The target, a carbonic anhydrase from Bacillota: MNYTREKLLNGNKRYLISSNSNLRIDTAENGQKPYAVVLCCSDSRVIPEKIFDADIGELFVIRVAGNVLDNHQMGSIEYALKHLNCNHIIVLGHTGCGAVHAAITKKGDGFIKHITDEICKAIGDEKDEYNACKLNALYAANRLKTELLENSSASNIVIECAIYDIKSGEVEWL

The starting binder, a nanobody (VHH) of 114 residues: QVQLVESGGGLVQAGGSLRLSCAASGSILRRNIVGWYRQAPGKQRELVAAISALGSTIYADSVKGRFTLSRDNAKNTVYLQMNSLKPEDTAVYYCNVYEDEHYWGQGTQVTVSS

Here is the predicted structure of the unmutated complex.
């Protein structure tokens, strides 16, 4: 057994002991009822459930490098709106984002270029990483409003933007 | 063709106020993030403030509490209210919007004398 698989197996053993088994069983039998959708970066330091002290079934999380949108993220969010009645969407950007840095420095290639090109739409020539992370999050939220929600029958949906500071641990709401 | 027209710049004494406007035809400002940037002589262009279609705003640290960004959708115009102006705010101010490409206005000069 390789080292990585062993770490994952041991982590799952601890999870089975420490997790809220009542919530796990209840949501398996009755379905999830999350109170918010969170679109965030895949960065290993950004863990929405830990940041917001959320448990099993509470958040509907979409993770992608640079918290960008393509049809898969749009479809996931639409699913939560239509089928889970989740009316609150948070676009959670973060400081020290590698995808944003790559967009600023124009260093995206291969499949990564799809991510950095999307970020470049938001940031243009912006060189300040903090401003760029904010612009990128605002752009994703703007796309959700204009491309997804304006074709939706739901009328009480809220979209918010926030930035997680990976050093301080604080969330700045925009 | 998208044309962004900035106006409202001028000469003002330190502590004074100016209101910049960015106007365009159609819905481009209403649907998109609108940013105000500035460039002082010999410096790189920097973000001053931006407003999304949702009304969310961001401000550079150097202008927080002094500048206020707002949108008038009926007039297809975005405003930057600049209060408590400092000589350091002297720059050419540019409006920016992205729709398929980044559009920039020609800029409006703001000069703050001490």
């Amino acid at each position: 057994m390789n080292y990585t698989r062993e770490k994952l197996l041991n982590g799952n053993k601890r999870y089975l002991i420490s997790s809220n088994s009542n919530l796990r069983i209840d949501t398996a039998e009755n379905g999830q009822k999350p109170y918010a959708v969170v679109l965030c970066c895949s960065d290993s330091r950004v863990i929405p459930e830990k940041i917001f002290d959320a448990d099993i079934g509470e958040l509907f999380v979409i993770r992608v490098a640079g918290n960008v949108l393509d049809n898969h993220q749009m479809g996931s969010i639409e699913y939560a709106l239509k089928h889970l009645n989740c009316n609150h969407i948070i676009v959670l950007g973060h400081t020290g984002c590698g995808a944003v840095h790559a967009a600023i420095t124009k260093k995206g290639d291969g499949f990564i270029k799809h991510i950095t090109d999307e970020i470049c739409k938001a940031i243009g020539d912006e060189k300040d990483e903090y401003n760029a992370c904010k612009l990128n999050a605002l752009y994703a939220a703007n796309r959700l409003k204009t491309e997804l929600l304006e074709n939706s029958s739901a009328s009480n949906i809220v979209i918010e933007c926030a930035i997680y500071d990976i050093k301080s641990g604080e969330v700045e709401w925009l | 063709q998208v044309q962004l027209v900035e106006s409202g710049g001028g000469l003002v004494q330190a502590g004074g106020s100016l209101r910049l406007s960015c106007a365009a035809s159609g819905s481009i400002l209403r649907r998109n993030i609108v940013g105000w940037y500035r460039q002082a002589p010999g410096k790189q262009r920097e973000l001053v403030a931006a407003i999304s279609a949702l009304g969310s705003t961001i401000y550079a640290d150097s202008v927080k509490g002094r500048f206020t960004l707002s949108r008038d959708n009926a007039k297809n115009t975005v405003y930057l209210q600049m209060n408590s102006l400092k000589p350091e705010d002297t720059a050419v101010y540019y409006c920016n919007v992205y729709e398929d490409e980044h559009y920039w206005g020609q800029g409006t000069q703001v000069t703050v004398s001490s």

The site lay mostly on the target's helices, where L135, L138, Y139 and A141 formed a largely nonpolar surface beside N142 and K145. The nanobody covered it with I33 from its CDR1 loop and A53, L54 and I58 from CDR2, while CDR3 reached the target's C120, K121 and G124. Numbering runs sequentially along each chain and follows no antibody scheme. The structures and binding effects described here came from prediction, so they are plausible estimates and not measurements.

The first design carried S56F, in CDR2, where the serine only grazed the target's L138 and L174. With the starting nanobody as the baseline, the substitution left predicted affinity about level. The phenylalanine lay against target L138, I159, E160, C161 and L174, a mostly nonpolar patch. Those added contacts did not explain the flat result, although the cost of fitting a rigid ring may have offset the benefit of burying it. The starting sequence remained the working design, the one on which further substitutions were made.

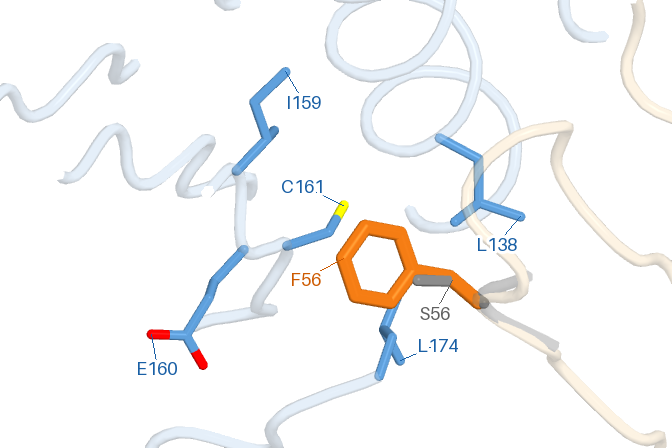
S56F is shown with the old side chain in gray, the new one in orange, and target L138, I159, E160, C161 and L174 in blue. The close-ups each come from a single predicted structure, whose polar contacts are dashed; the text goes by what most predictions agree on, which may be fewer bonds.

Nearby in CDR2, L54M replaced a leucine that rested on the target's A141, K145 and I159. The binder was predicted to end up binding about as well as before. Methionine met the same residues, suggesting that one flexible nonpolar side chain could stand in for another of similar size. Elsewhere, the binder's H102 lost its hydrogen bond to the backbone of target C120. The substitution was not kept.

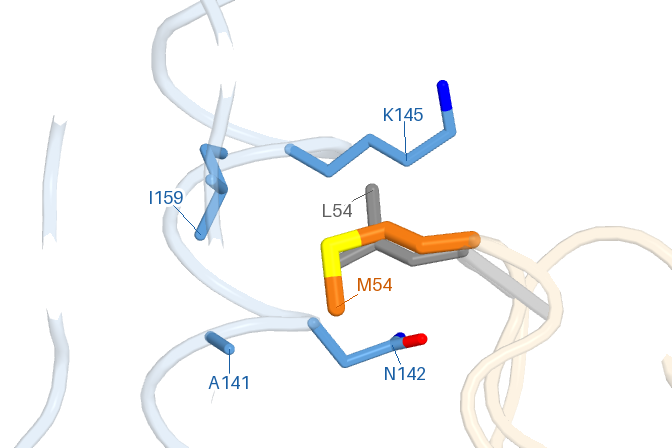
L54M is shown beside target A141, N142, K145 and I159.

L54F put an aromatic ring in place of that same leucine, next to target A141, K145 and I159. With this change, the complex was expected to form more readily. The phenylalanine touched target A141, N142 and K145, and the binder's S52 settled against target L138. Meanwhile, binder A53 lost contact with target K145, and binder H102 lost its hydrogen bonds to the backbone of target C120 and G124. The broad ring may have covered the helix, including the hydrocarbon stem of K145, better than leucine or methionine. L54F entered the working design.

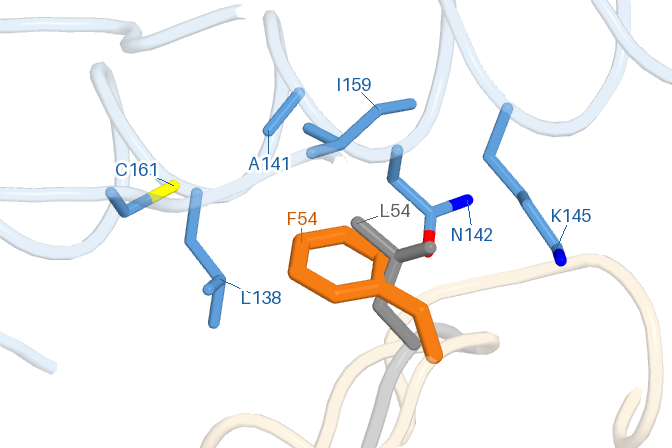
L54F is shown with target L138, A141, N142, K145, I159 and C161.

The next design combined R31T and I33Y in CDR1 with T57G in CDR2. The backbone of R31 had hydrogen-bonded to target N142, I33 had sat against target L138, Y139 and N142, and T57 had just brushed target L174. The predicted outcome was a large loss of affinity. The variant could not be placed on the target with confidence, so its contacts were unknown. Tyrosine may have crowded the helix, or glycine may have loosened CDR2, but no single substitution could be blamed. All were dropped.

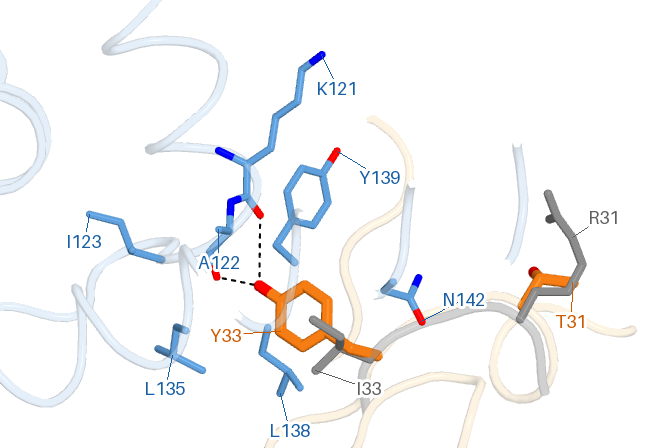
I33Y and R31T are shown with target residues including L135, L138, Y139 and N142.

S52T, S56D and Y59R were made together in CDR2. S52 had leaned on target L138, while S56 had only skimmed target L138 and L174, as Y59 had target K134. This variant's predicted engagement with the target remained about steady. T52 touched target L138 and N142, D56 formed a salt bridge with target K145, and R59 still hardly reached K134. Among other shifts, the binder's Y37 and L47 gained hydrogen bonds to the target, while its F54 traded target A141 for T146. An exposed salt bridge often barely repays the cost of displacing water, which may have applied here. The working design was unchanged.

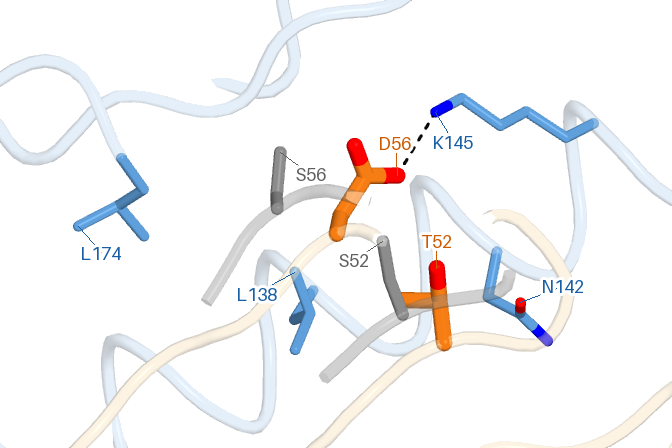
S52T and S56D are shown beside target L138, N142, K145 and L174.

Another CDR2 design joined S52Q, A53L and S56W. Beforehand, S52 had contacted target L138, the backbone of A53 had hydrogen-bonded to target N142, and S56 had lain at the fringe of target L138 and L174. With these substitutions, the modelled binder appeared to bind far less tightly. No reliable arrangement of the complex emerged. Every side chain had grown, so the loop may have become too bulky to lie against the helix. None was carried forward.

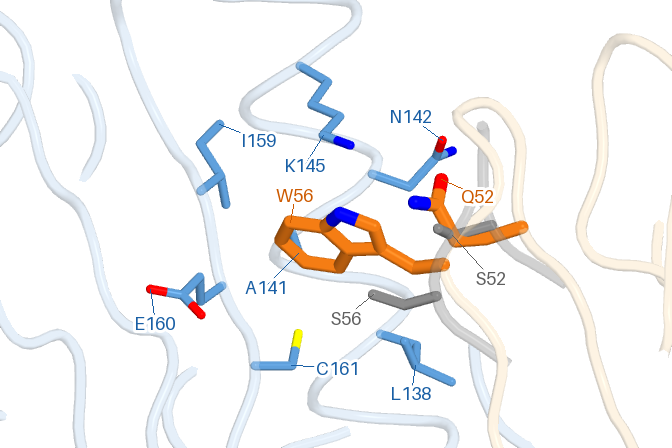
S56W and S52Q are shown with target residues including L138, N142, K145 and C161.

In CDR3, Y98D replaced a tyrosine that lay against the target's K121 and Y139. Relative to the working design, it lowered predicted affinity. The aspartate made only glancing contact with Y139 and formed no salt bridge with K121. A short, charged side chain probably could not replace the surface that the ring had offered to both. Y98 was retained.

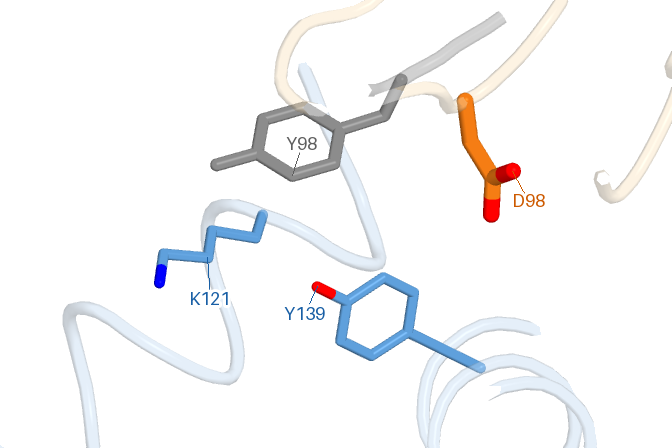
Y98D is shown beside target K121 and Y139.

S52I, A53G and F54Y altered a continuous stretch of CDR2. S52 had touched target L138, A53 had bonded through its backbone to target N142, and F54 had covered target A141, N142 and K145. The binder was computed to end up binding much worse, and its position on the target was too uncertain to read contacts from. A branched residue at 52, extra flexibility at 53 or a hydroxyl at 54 could each have disturbed the fit. The design was set aside.

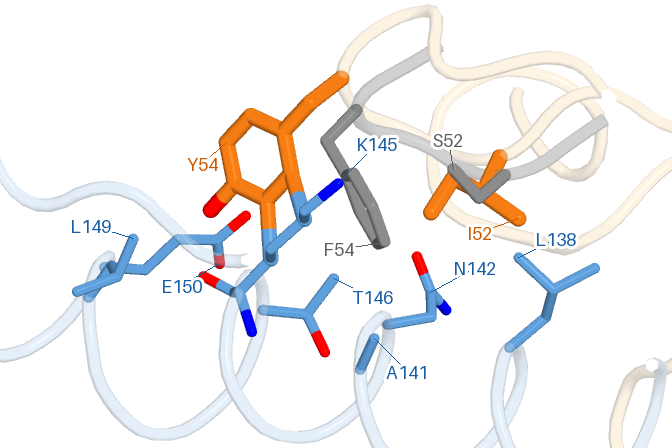
F54Y and S52I are shown with target residues including L138, A141, N142 and K145.

I33K in CDR1 was then combined with S56E and I58F in CDR2. I33 had contacted target L138, Y139 and N142, S56 had scarcely met target L138 and L174, and I58 had rested on target K134, L135 and L138. The complex was expected to form far less readily. No trustworthy structure was obtained. Charges beside the nonpolar surface around L138 may have been costly, as may a larger residue at 58, but these effects could not be separated. The working design stayed as it was.

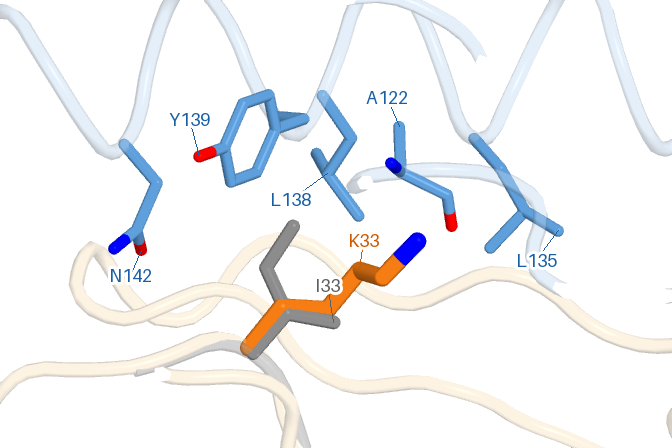
I33K is shown with the variant laid onto the earlier design's pose, beside target A122, L135, L138, Y139 and N142.

S56L changed only the serine at the edge of target L138 and L174. The variant's predicted engagement with the target intensified greatly. Leucine nestled against target L138 and C161. The binder's backbone also gained hydrogen bonds from L47 to target E126 and from Y59 to target K134, and binder H102 regained its bond to the backbone of target C120, although binder Y98 left target Y139. A medium-sized aliphatic side chain plausibly filled space that serine had left open and helped the whole binder settle. Phenylalanine may have suited that space less well, though it had been tried before L54F was present. S56L joined L54F in the working design.

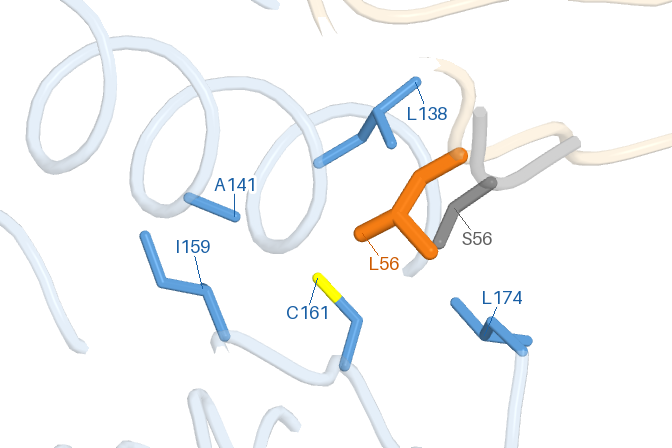
S56L is shown with target L138, A141, I159, C161 and L174.

L56I exchanged that leucine, on target L138 and C161, for its isomer. The modelled binder appeared to bind about as tightly. Isoleucine kept L138 and touched target L174 in place of C161, suggesting that aliphatic bulk against L138 mattered more than the particular neighbor. L56 stayed.

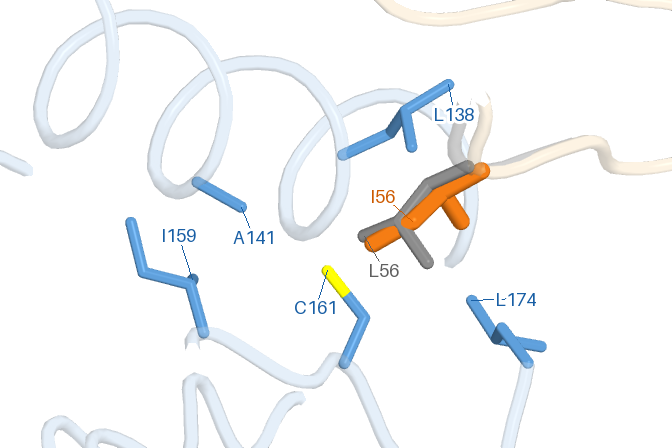
L56I is shown with target L138, A141, I159, C161 and L174.

F54L restored the original residue at a position where the ring now lay on target A141, K145 and I159. Against the working design, it reduced predicted affinity. Leucine reached the same residues, so the contact partners alone did not explain the difference. The result agreed with the earlier L54F design, and the ring probably covered that surface more fully. F54 was kept.

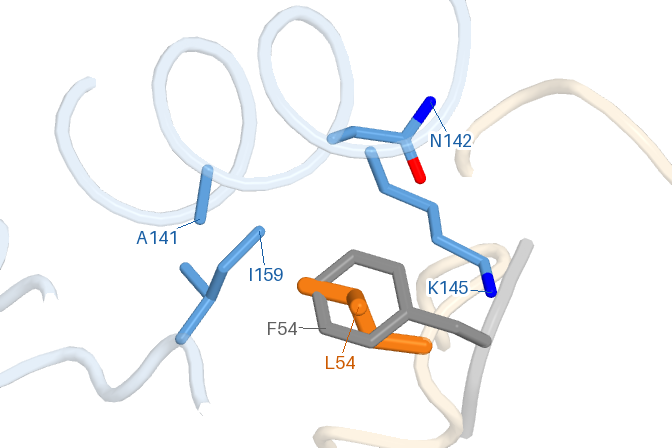
F54L is shown beside target A141, N142, K145 and I159.

I33V, G55D and E99V placed a substitution in each CDR. I33 had touched target L138, Y139 and N142, whereas neither G55 nor E99 had any lasting contact with the target. The binder was predicted to end up binding better. V33 kept L138 and N142 but gave up Y139, and D55 and V99 still made no consistent contact. The contacts did not account for the gain, which might have come from the fit at 33, loop shape or charge distribution. All three substitutions passed into the working design.

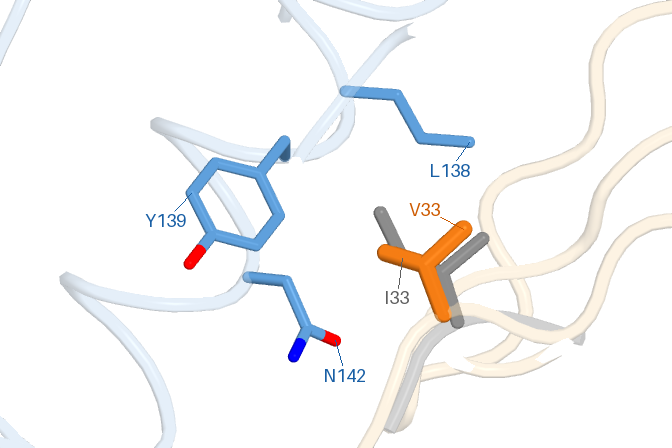
I33V is shown beside target L138, Y139 and N142.

In CDR1, N32Y replaced an asparagine that only brushed target N142. The prediction was essentially no change in affinity. Tyrosine made the same faint contact, so its added bulk presumably lay outside the interface. It was not adopted.

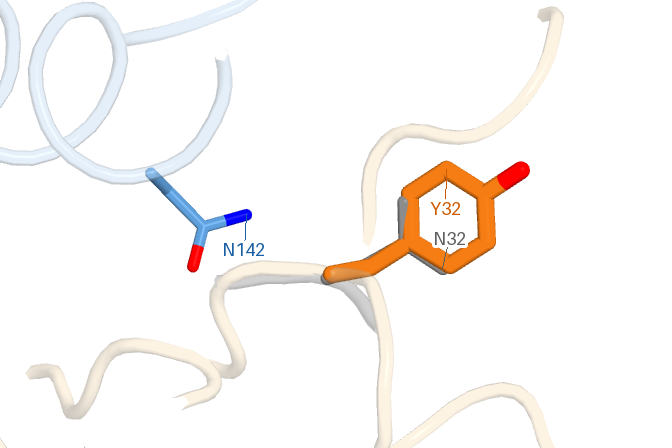
N32Y is shown beside target N142.

V33M lengthened the CDR1 side chain that sat on target L138 and N142. The variant's computed engagement with the target held about steady. Methionine kept L138, lost N142 and reached target A122 and Y139. Its flexibility probably let it exchange one set of contacts for another of similar value. V33 remained.

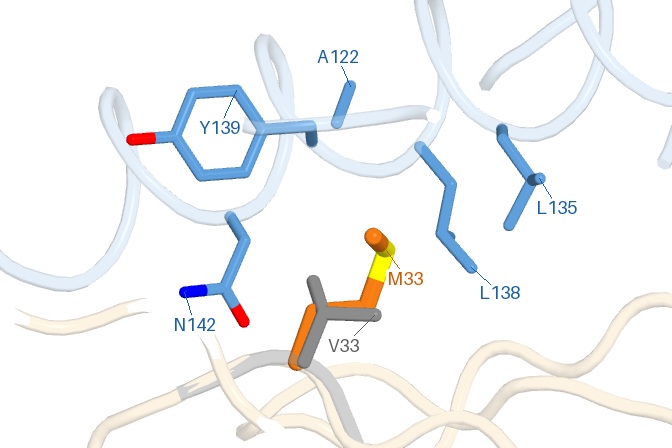
V33M is shown with target A122, L135, L138, Y139 and N142.

The best design overall carried I33V, L54F, G55D, S56L and E99V, and was predicted to bind far better than the starting nanobody, with a confidently modelled interface.

Its sequence: QVQLVESGGGLVQAGGSLRLSCAASGSILRRNVVGWYRQAPGKQRELVAAISAFDLTIYADSVKGRFTLSRDNAKNTVYLQMNSLKPEDTAVYYCNVYVDEHYWGQGTQVTVSS

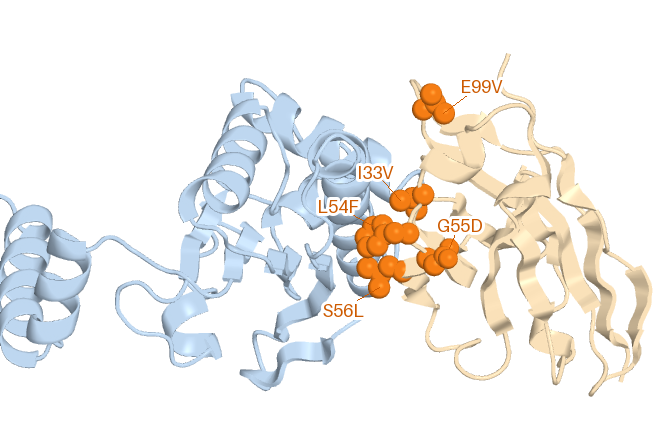
The whole final complex is shown with the target in pale blue, the binder in pale orange, and the side chains that differ from the start as orange spheres.

For this target, the predictions favored a binder that surrounded the target's L138 with moderately sized nonpolar side chains: valine or methionine at binder position 33, leucine or isoleucine at 56, and the original isoleucine at 58. They preferred phenylalanine to leucine at 54, over target A141, K145 and I159, and tyrosine to aspartate at 98, against target K121.

Polar contacts framed this core in the final model, although their individual worth was not isolated. The backbones of binder R31 and A53 bonded to target N142, binder R31 and R45 formed salt bridges with target E150 and D125 respectively, and binder H102 bonded to the target backbone at C120 and K121.

The predictions disfavored combinations that put lysine or tyrosine at binder position 33, or that enlarged S52 while replacing A53, so small residues at 52 and 53 looked safest. Aromatic rings added at 32 or 56 brought no predicted benefit, and a side chain's fit appeared to matter more than how many target residues it touched.